Designing a minibinder against an RNI-like protein from Glomeromycetes

Target sequence: MAHTNKSLYSALYVSRLWYRCGAPILWRRIELKGNDPKAKKFIELVCGKQKPIYSSKLTHLEISYYNPLSSKKIEGIVRICPNIIHLNFENCVGFSNRVLNQLKAYPNLRYLNLCSSGIMGDKALCGMVGSCRKIEYLNISFCQGITDRSLIKIADSGQALQEFHFACAFLKDL

Starting 68-residue binder: MRRLRREDVLTVFALRRGNLVTIRIKTRDDTSSLTARRVSDTEYEVEVRPSSSSLLKLLKRLLKLFLA

Computed backbone of the complex, before any changes:
Amino acid sequence: MAHTNKSLYSALYVSRLWYRCGAPILWRRIELKGNDPKAKKFIELVCGKQKPIYSSKLTHLEISYYNPLSSKKIEGIVRICPNIIHLNFENCVGFSNRVLNQLKAYPNLRYLNLCSSGIMGDKALCGMVGSCRKIEYLNISFCQGITDRSLIKIADSGQALQEFHFACAFLKDL
Amino acid sequence: MRRLRREDVLTVFALRRGNLVTIRIKTRDDTSSLTARRVSDTEYEVEVRPSSSSLLKLLKRLLKLFLA
Repeated sequence: MAHTNKSLYSALYVSRLWYRCGAPILWRRIELKGNDPKAKKFIELVCGKQKPIYSSKLTHLEISYYNPLSSKKIEGIVRICPNIIHLNFENCVGFSNRVLNQLKAYPNLRYLNLCSSGIMGDKALCGMVGSCRKIEYLNISFCQGITDRSLIKIADSGQALQEFHFACAFLKDL
Repeated sequence: MRRLRREDVLTVFALRRGNLVTIRIKTRDDTSSLTARRVSDTEYEVEVRPSSSSLLKLLKRLLKLFLA
């Protein structure tokens, strides 16, 4: 697995034009926080009409604390970046069952962190896990609408995991 | 806001590192855990510290996620 170093990530954050026109190595892994103006620029790019040249190279996407990361924006990401295997949407607002259904487009997904994100239902979560058969890391801590009853359904899914996190949404308020 | 019951599962953490699987479940009043070590292609040594039969059942079900 190819990893970019920390200074390469810093260069990505500095140049929007270079980001759009893209060195292919920088498109392998993108990591953004919601208070960073580059996060908004990335969302505008994937929701735009033109497909970036190197968007198919993206395999690792982290967008944390982005508010709102709506289903329409996720639709743009899924359409433009079809080969993602690692997703982190921790602390993002605007999630719904539609978003979980959209993640079914990533059958090779290996890492999914939805900690403290959105409102989701047990059925939609189990449906997504059933389509994404390669997930090894799953974090569904503090997700409104997900209950301990999902634990049984996930356990019966036949999914093979390496790491799993659940915490009741009520605990976040404590 | 939903009131917490004694049987409500508050947290689950599960991790596989090589031949070792650890699972920890917390409810309001109790913590239950399971450790499983693969000792052959077909056998696991399992240590379980359940606080109730329902948590034991859940620990066993969650373990299946890691024995692929």

Every structure and outcome below was computed, and none was measured in a laboratory.

Variant 1. L65F+F66Y changed two neighbors in the binder's helix. L65 had packed against target I154, A155, Q159 and L161, with a backbone hydrogen bond to L161, while F66 lay against L161 and Q162. Where these mutations were made, predicted affinity fell steeply. No reliable complex could be modelled. Both side chains grew and may have crowded the site, but their effects could not be separated.

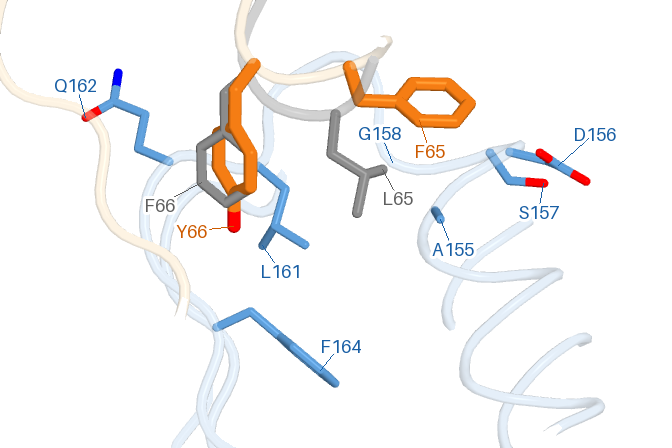
L65F+F66Y near target A155, L161 and Q162, with old side chains in gray, new ones in orange and target residues in blue. Only one of the repeated predictions is pictured each time, with dashes for its possible hydrogen bonds; a bond that most other predictions lack is treated as absent in the text.

Variant 2. R16G+L58Y replaced a binder strand residue that touched and backbone-bonded to target Q162, and a helix residue that grazed L151 and I152. Upon these mutations, the complex was predicted to form far less readily. The binder's placement became uncertain. Glycine could have loosened the strand, or tyrosine could have been too bulky beside the target helix.

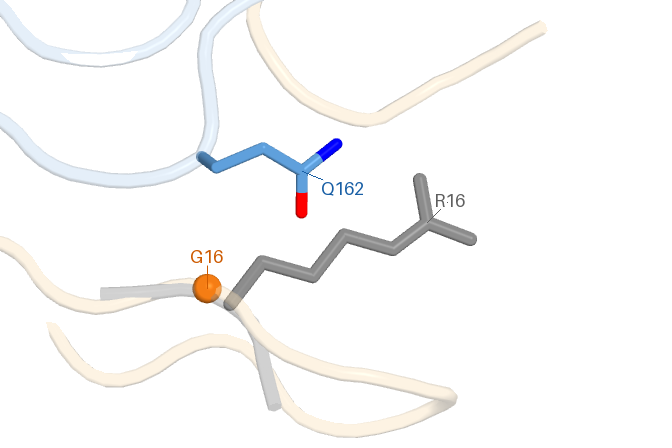
R16G beside target Q162, with the variant overlaid on the parent's pose.

Variant 3. D8G+L65N altered binder loop residue D8, which had no stable target contact, and L65, which rested on target I154, A155, Q159 and L161. Predicted binding far surpassed that of the parent sequence, and both mutations were kept. N65 retained the contacts with L161 and added hydrogen bonds to the backbone of target A155, G158 and Q159, while G8 brushed C168, A169 and L171. The pose shifted: binder L10, V12 and L62 gained packing on target L151, while M1 left F170 and V9 left L151 and F166. An asparagine amide suits the exposed backbone where a helix ends, a plausible source of the gain, although glycine's flexibility may also have contributed.

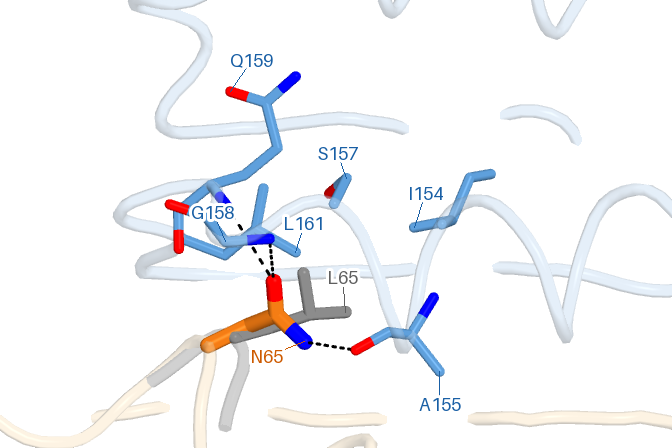
L65N among target A155, G158, Q159 and L161.

Variant 4. V9M+L10I changed binder V9, by then only skimming target C168 and A169, and L10, which packed against L151, F166 and L171 and backbone-bonded to C168. Applied to the parent sequence, the pair was predicted to favor binding, and it was carried forward. M9 lightly touched C168, and I10 kept the leucine's contacts except F166. These contacts did not explain the gain, though isoleucine's preference for strands might have helped.

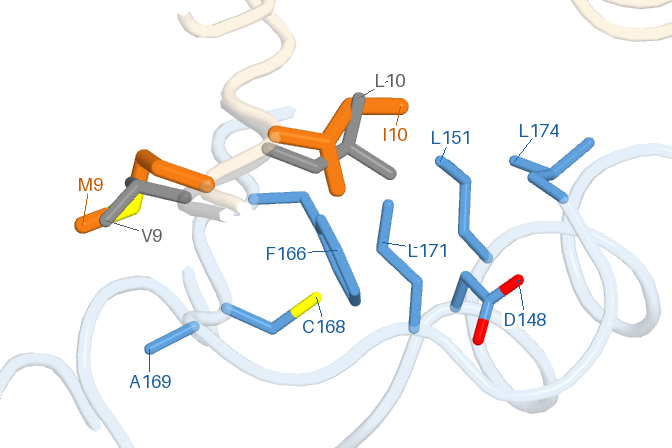
V9M+L10I near target L151, F166, C168 and L171.

Variant 5. T11L+L58F replaced binder strand residue T11, which lay against target A167, and helix residue L58, which now packed on L151. Benchmarked against the parent sequence, the variant ranked far lower for predicted binding. L11 still met A167, and F58 reached both L151 and A155, but binder L62 lost its contact with L151. The larger ring may have displaced a useful neighbor.

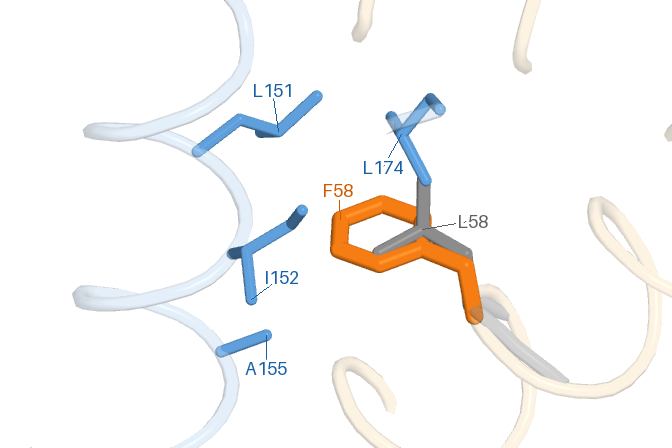
L58F facing target L151, I152 and A155.

Variant 6. T11V+L15K+A68Q changed binder T11, against target A167, L15, against E163, and the terminal A68, which had no lasting contact. With these mutations, predicted affinity climbed, and the variant became the parent sequence. V11 stayed on A167, Q68 grazed Q162, and K15 added a salt bridge while still packing on E163. Lysine offers both a hydrocarbon stem and a charge complementary to glutamate, making it a likely contributor, though it was not tested alone.

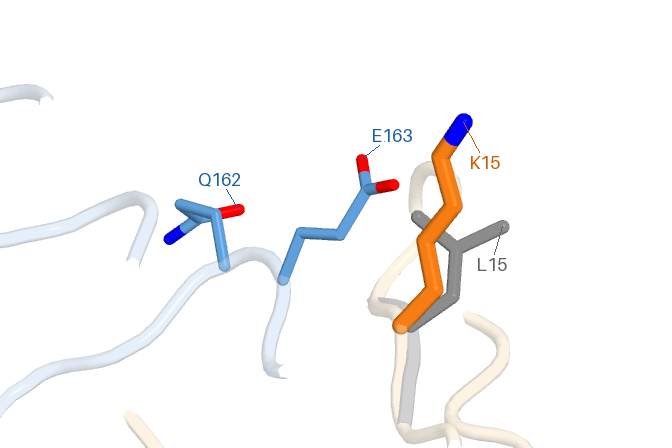
L15K beside target Q162 and E163.

Variant 7. R5K+E7K+F13M altered binder loop residues R5, on target F170 and K172, and E7, on F170, along with strand residue F13, on H165. The complex was predicted to form about as readily as before, and the parent sequence was retained. All those contacts persisted, and K5 also reached target T147. Tolerance of a charge reversal at position 7 suggested that a long side chain mattered more there than its charge.

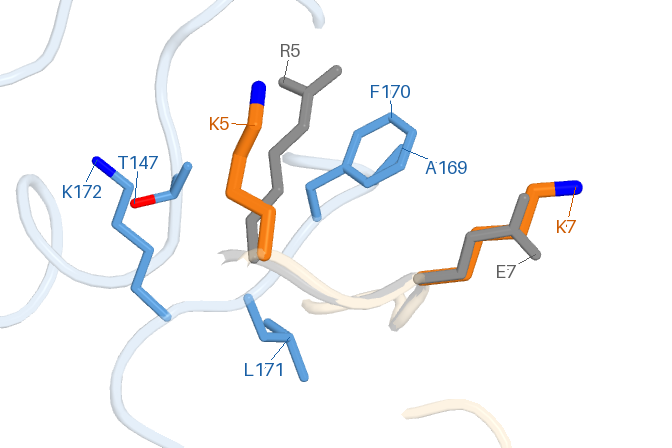
R5K+E7K near target T147, F170 and K172.

Variant 8. R6I+A14H changed two binder residues with hydrogen bonds to the target backbone. R6 bonded to L171 and L174 and packed on L171, while A14 paired with F164. Predicted binding trailed far behind that of the parent sequence. No dependable pose emerged. Isoleucine lacks arginine's reach and side-chain hydrogen-bond donors, and histidine may not have fitted in place of alanine, so either could have been responsible.

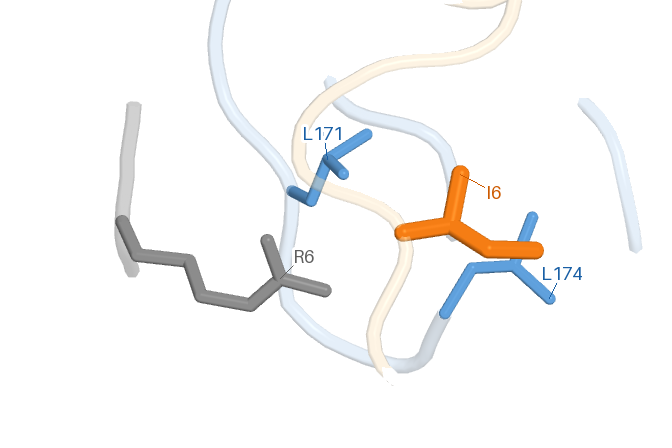
R6I near target L171 and L174, with the variant superposed on the parent's pose.

Variant 9. I10L+Q68T restored leucine in place of binder I10, which packed on target L171 and L174 and backbone-bonded to C168, and replaced Q68, which grazed Q162. The pair was neutral for predicted binding and was not adopted. L10 kept the backbone bond and packed against target D148, L151, C168 and L171, while T68 brushed Q159 and A160. Either aliphatic residue seemed acceptable at position 10, which cautioned against crediting isoleucine alone in variant 4.

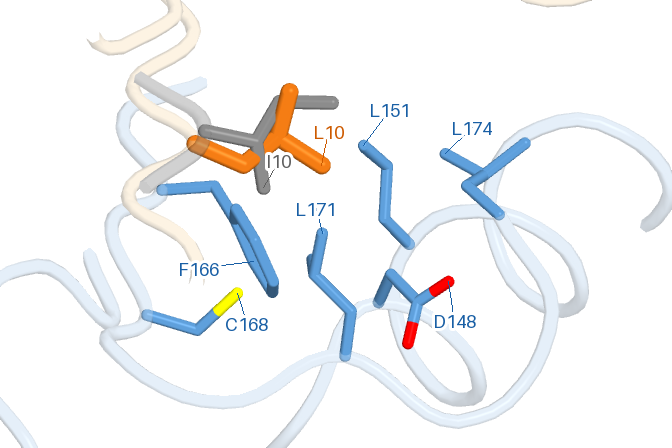
I10L among target D148, L151, C168, L171 and L174.

Variant 10. F13E+F66V+Q68K replaced binder F13, on target H165, F66, on L161, Q162 and E163, and Q68, at the edge of Q162. Against the parent sequence, this variant ranked much lower for predicted binding. It could not be placed with confidence. Removing two aromatic rings probably cost packing surface, although no single mutation could be blamed.

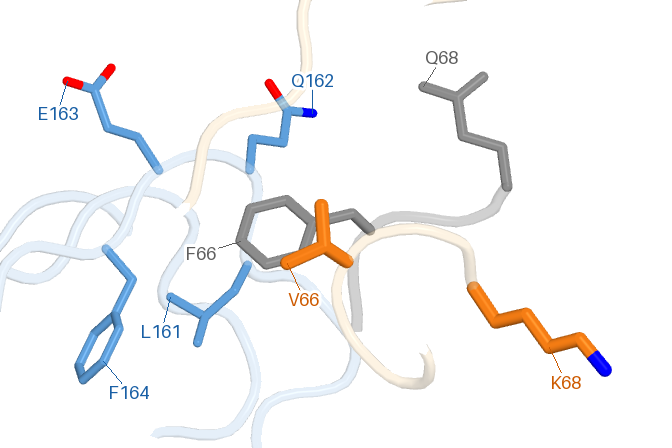
F66V+Q68K near target L161, Q162 and E163.

Variant 11. E7A+L58F changed binder E7, against target F170, and L58, against L151. Where both were made, predicted affinity dropped sharply. A7 merely brushed A169, binder R6 lost its packing on L171, and G8 lost its backbone bond to F170. F58 again touched L151 and A155. Shortening residue 7 may have unsettled the loop, while a second large loss involving F58 strengthened the suspicion that a ring fitted poorly there.

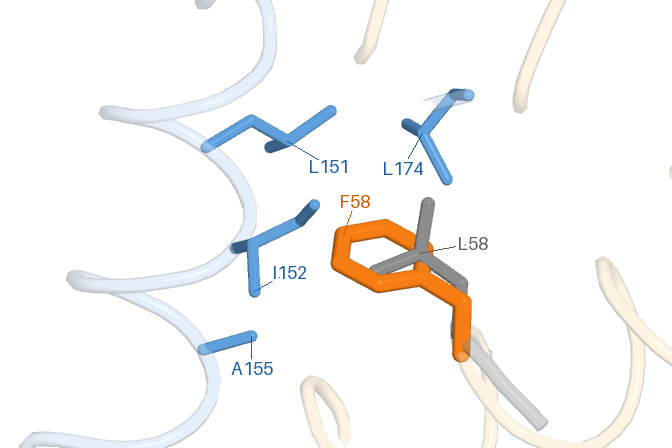
L58F beside target L151, A155 and L174.

Variant 12. R6E+N65P replaced binder R6, hydrogen-bonded to target L171 and L174, and N65, bonded to A155, G158, Q159 and L161. Upon these mutations, the modelled complex formed much less readily. E6 held no stable contact, and binder R5 and E7 came away from target F170, with R5 also leaving K172. P65 only packed against A155 and G158. New packing of binder L4 on L171 and R61 on I152 did not compensate. Proline has neither a side-chain amide nor a backbone NH to donate, so the variant probably weakened anchors at both ends of the interface.

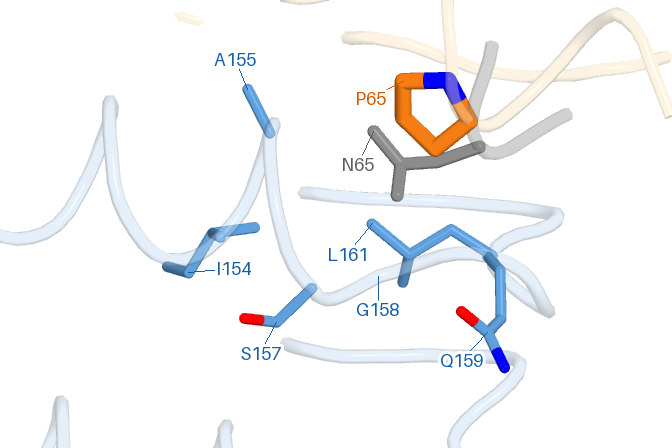
N65P near target A155, G158, Q159 and L161.

Variant 13. R5Y+F66K changed binder R5, on target F170 and K172, and F66, on L161, Q162 and E163. Predicted binding fell well short of that of the parent sequence. No trustworthy pose was found. Lysine may have been a poor substitute for the flat nonpolar ring, even near an acidic residue, though tyrosine could also have disturbed the loop.

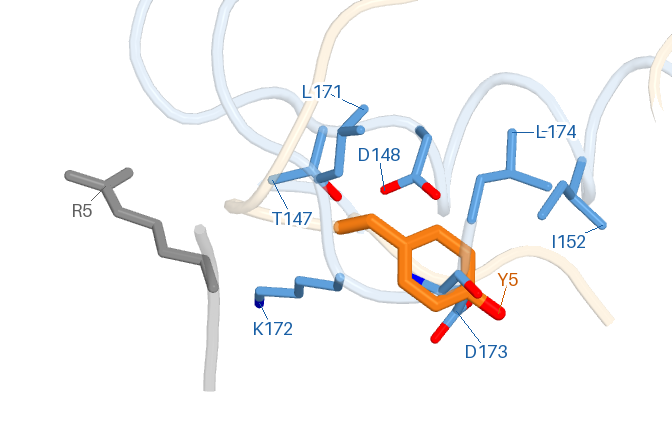
R5Y near target T147, L171 and K172, with the variant overlaid on the parent's pose.

Variant 14. R5L+E7D+G8A altered the binder loop, where R5 packed on target F170 and K172, E7 packed on F170, and G8 now backbone-bonded to A169 and F170. Applied to the parent sequence, the set was predicted to disfavor binding. L5 moved to target F142, D7 had no persistent contact, and A8 only skimmed A167, C168 and A169. The unchanged binder R6 lost its hold on L171 and L174. Shorter side chains or the loss of glycine's backbone freedom may have reshaped the loop.

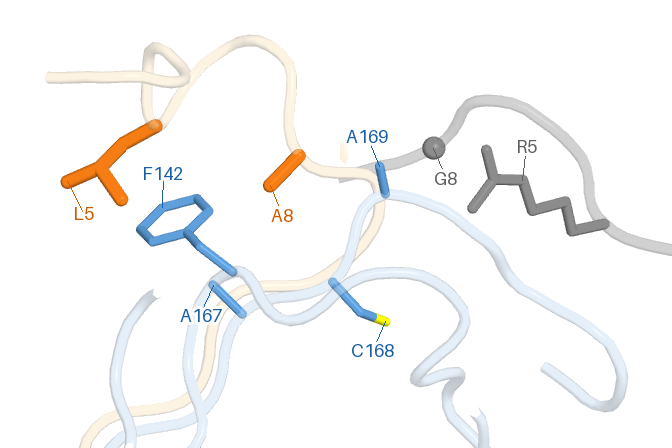
R5L+G8A near target F142, A167, C168 and A169, with the parent binder laid onto the variant's pose.

Variant 15. G8W+V12L+F66T replaced binder G8, bonded to target A169 and F170, V12, which packed on L151, F164 and F166 and backbone-bonded to F166, and F66, on L161, Q162 and E163. Benchmarked against the parent sequence, the variant ranked far lower for predicted binding. Its pose was unresolved. Crowding at position 8 or 12 and lost packing at 66 were all possible causes.

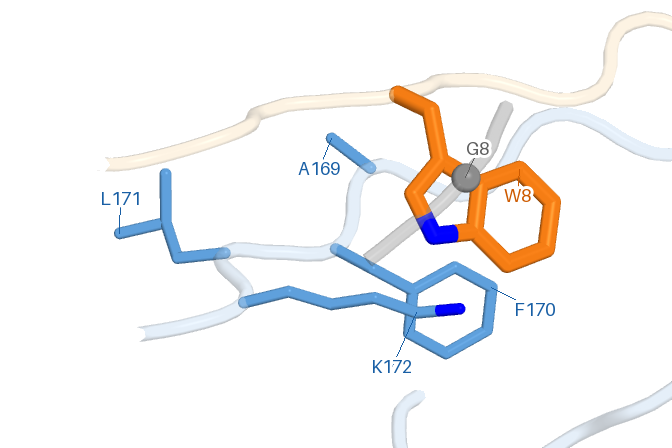
G8W near target A169, F170, L171 and K172.

Variant 6 was the best design overall, carrying D8G+V9M+L10I+T11V+L15K+L65N+A68Q. Its modelled interface was confident, and its predicted binding was far better than that of the starting binder.

Final sequence: MRRLRREGMIVVFAKRRGNLVTIRIKTRDDTSSLTARRVSDTEYEVEVRPSSSSLLKLLKRLLKNFLQ

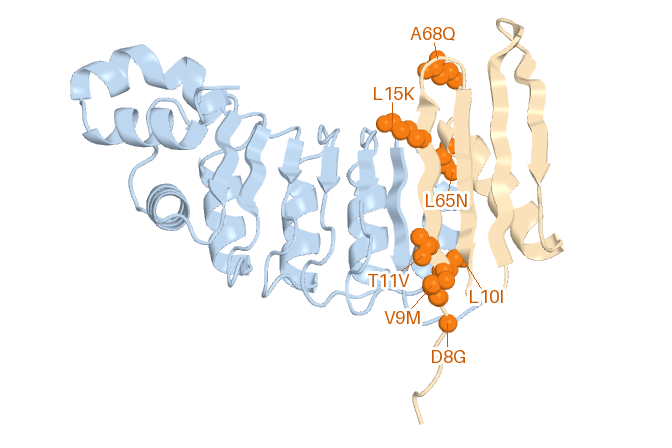
The final complex, with the target in pale blue, the binder in pale orange and side chains that differ from the start as orange spheres.

Overall, the predictions favored a binder strand whose positions 10, 12, 14 and 16 paired with the backbone of target C168, F166, F164 and Q162. This strand carried isoleucine or leucine at 10, valine at 11 and 12, phenylalanine or methionine at 13, alanine at 14, and lysine at 15 opposite target E163. In the binder loop, they favored long side chains at 5 and 7 against target F170, arginine at 6 reaching L171 and L174, and glycine at 8. The favored helix placed leucines 58 and 62 on target L151, R61 in a salt bridge with D156, N65 against the backbone of A155, G158 and Q159, and F66 over L161 to E163.

The predictions argued against aromatic rings at binder position 58, proline at 65, and replacing R6 or G8. All four variants that replaced F66 also lacked a reliable pose. Because every variant combined mutations, these preferences remained inferences about individual positions.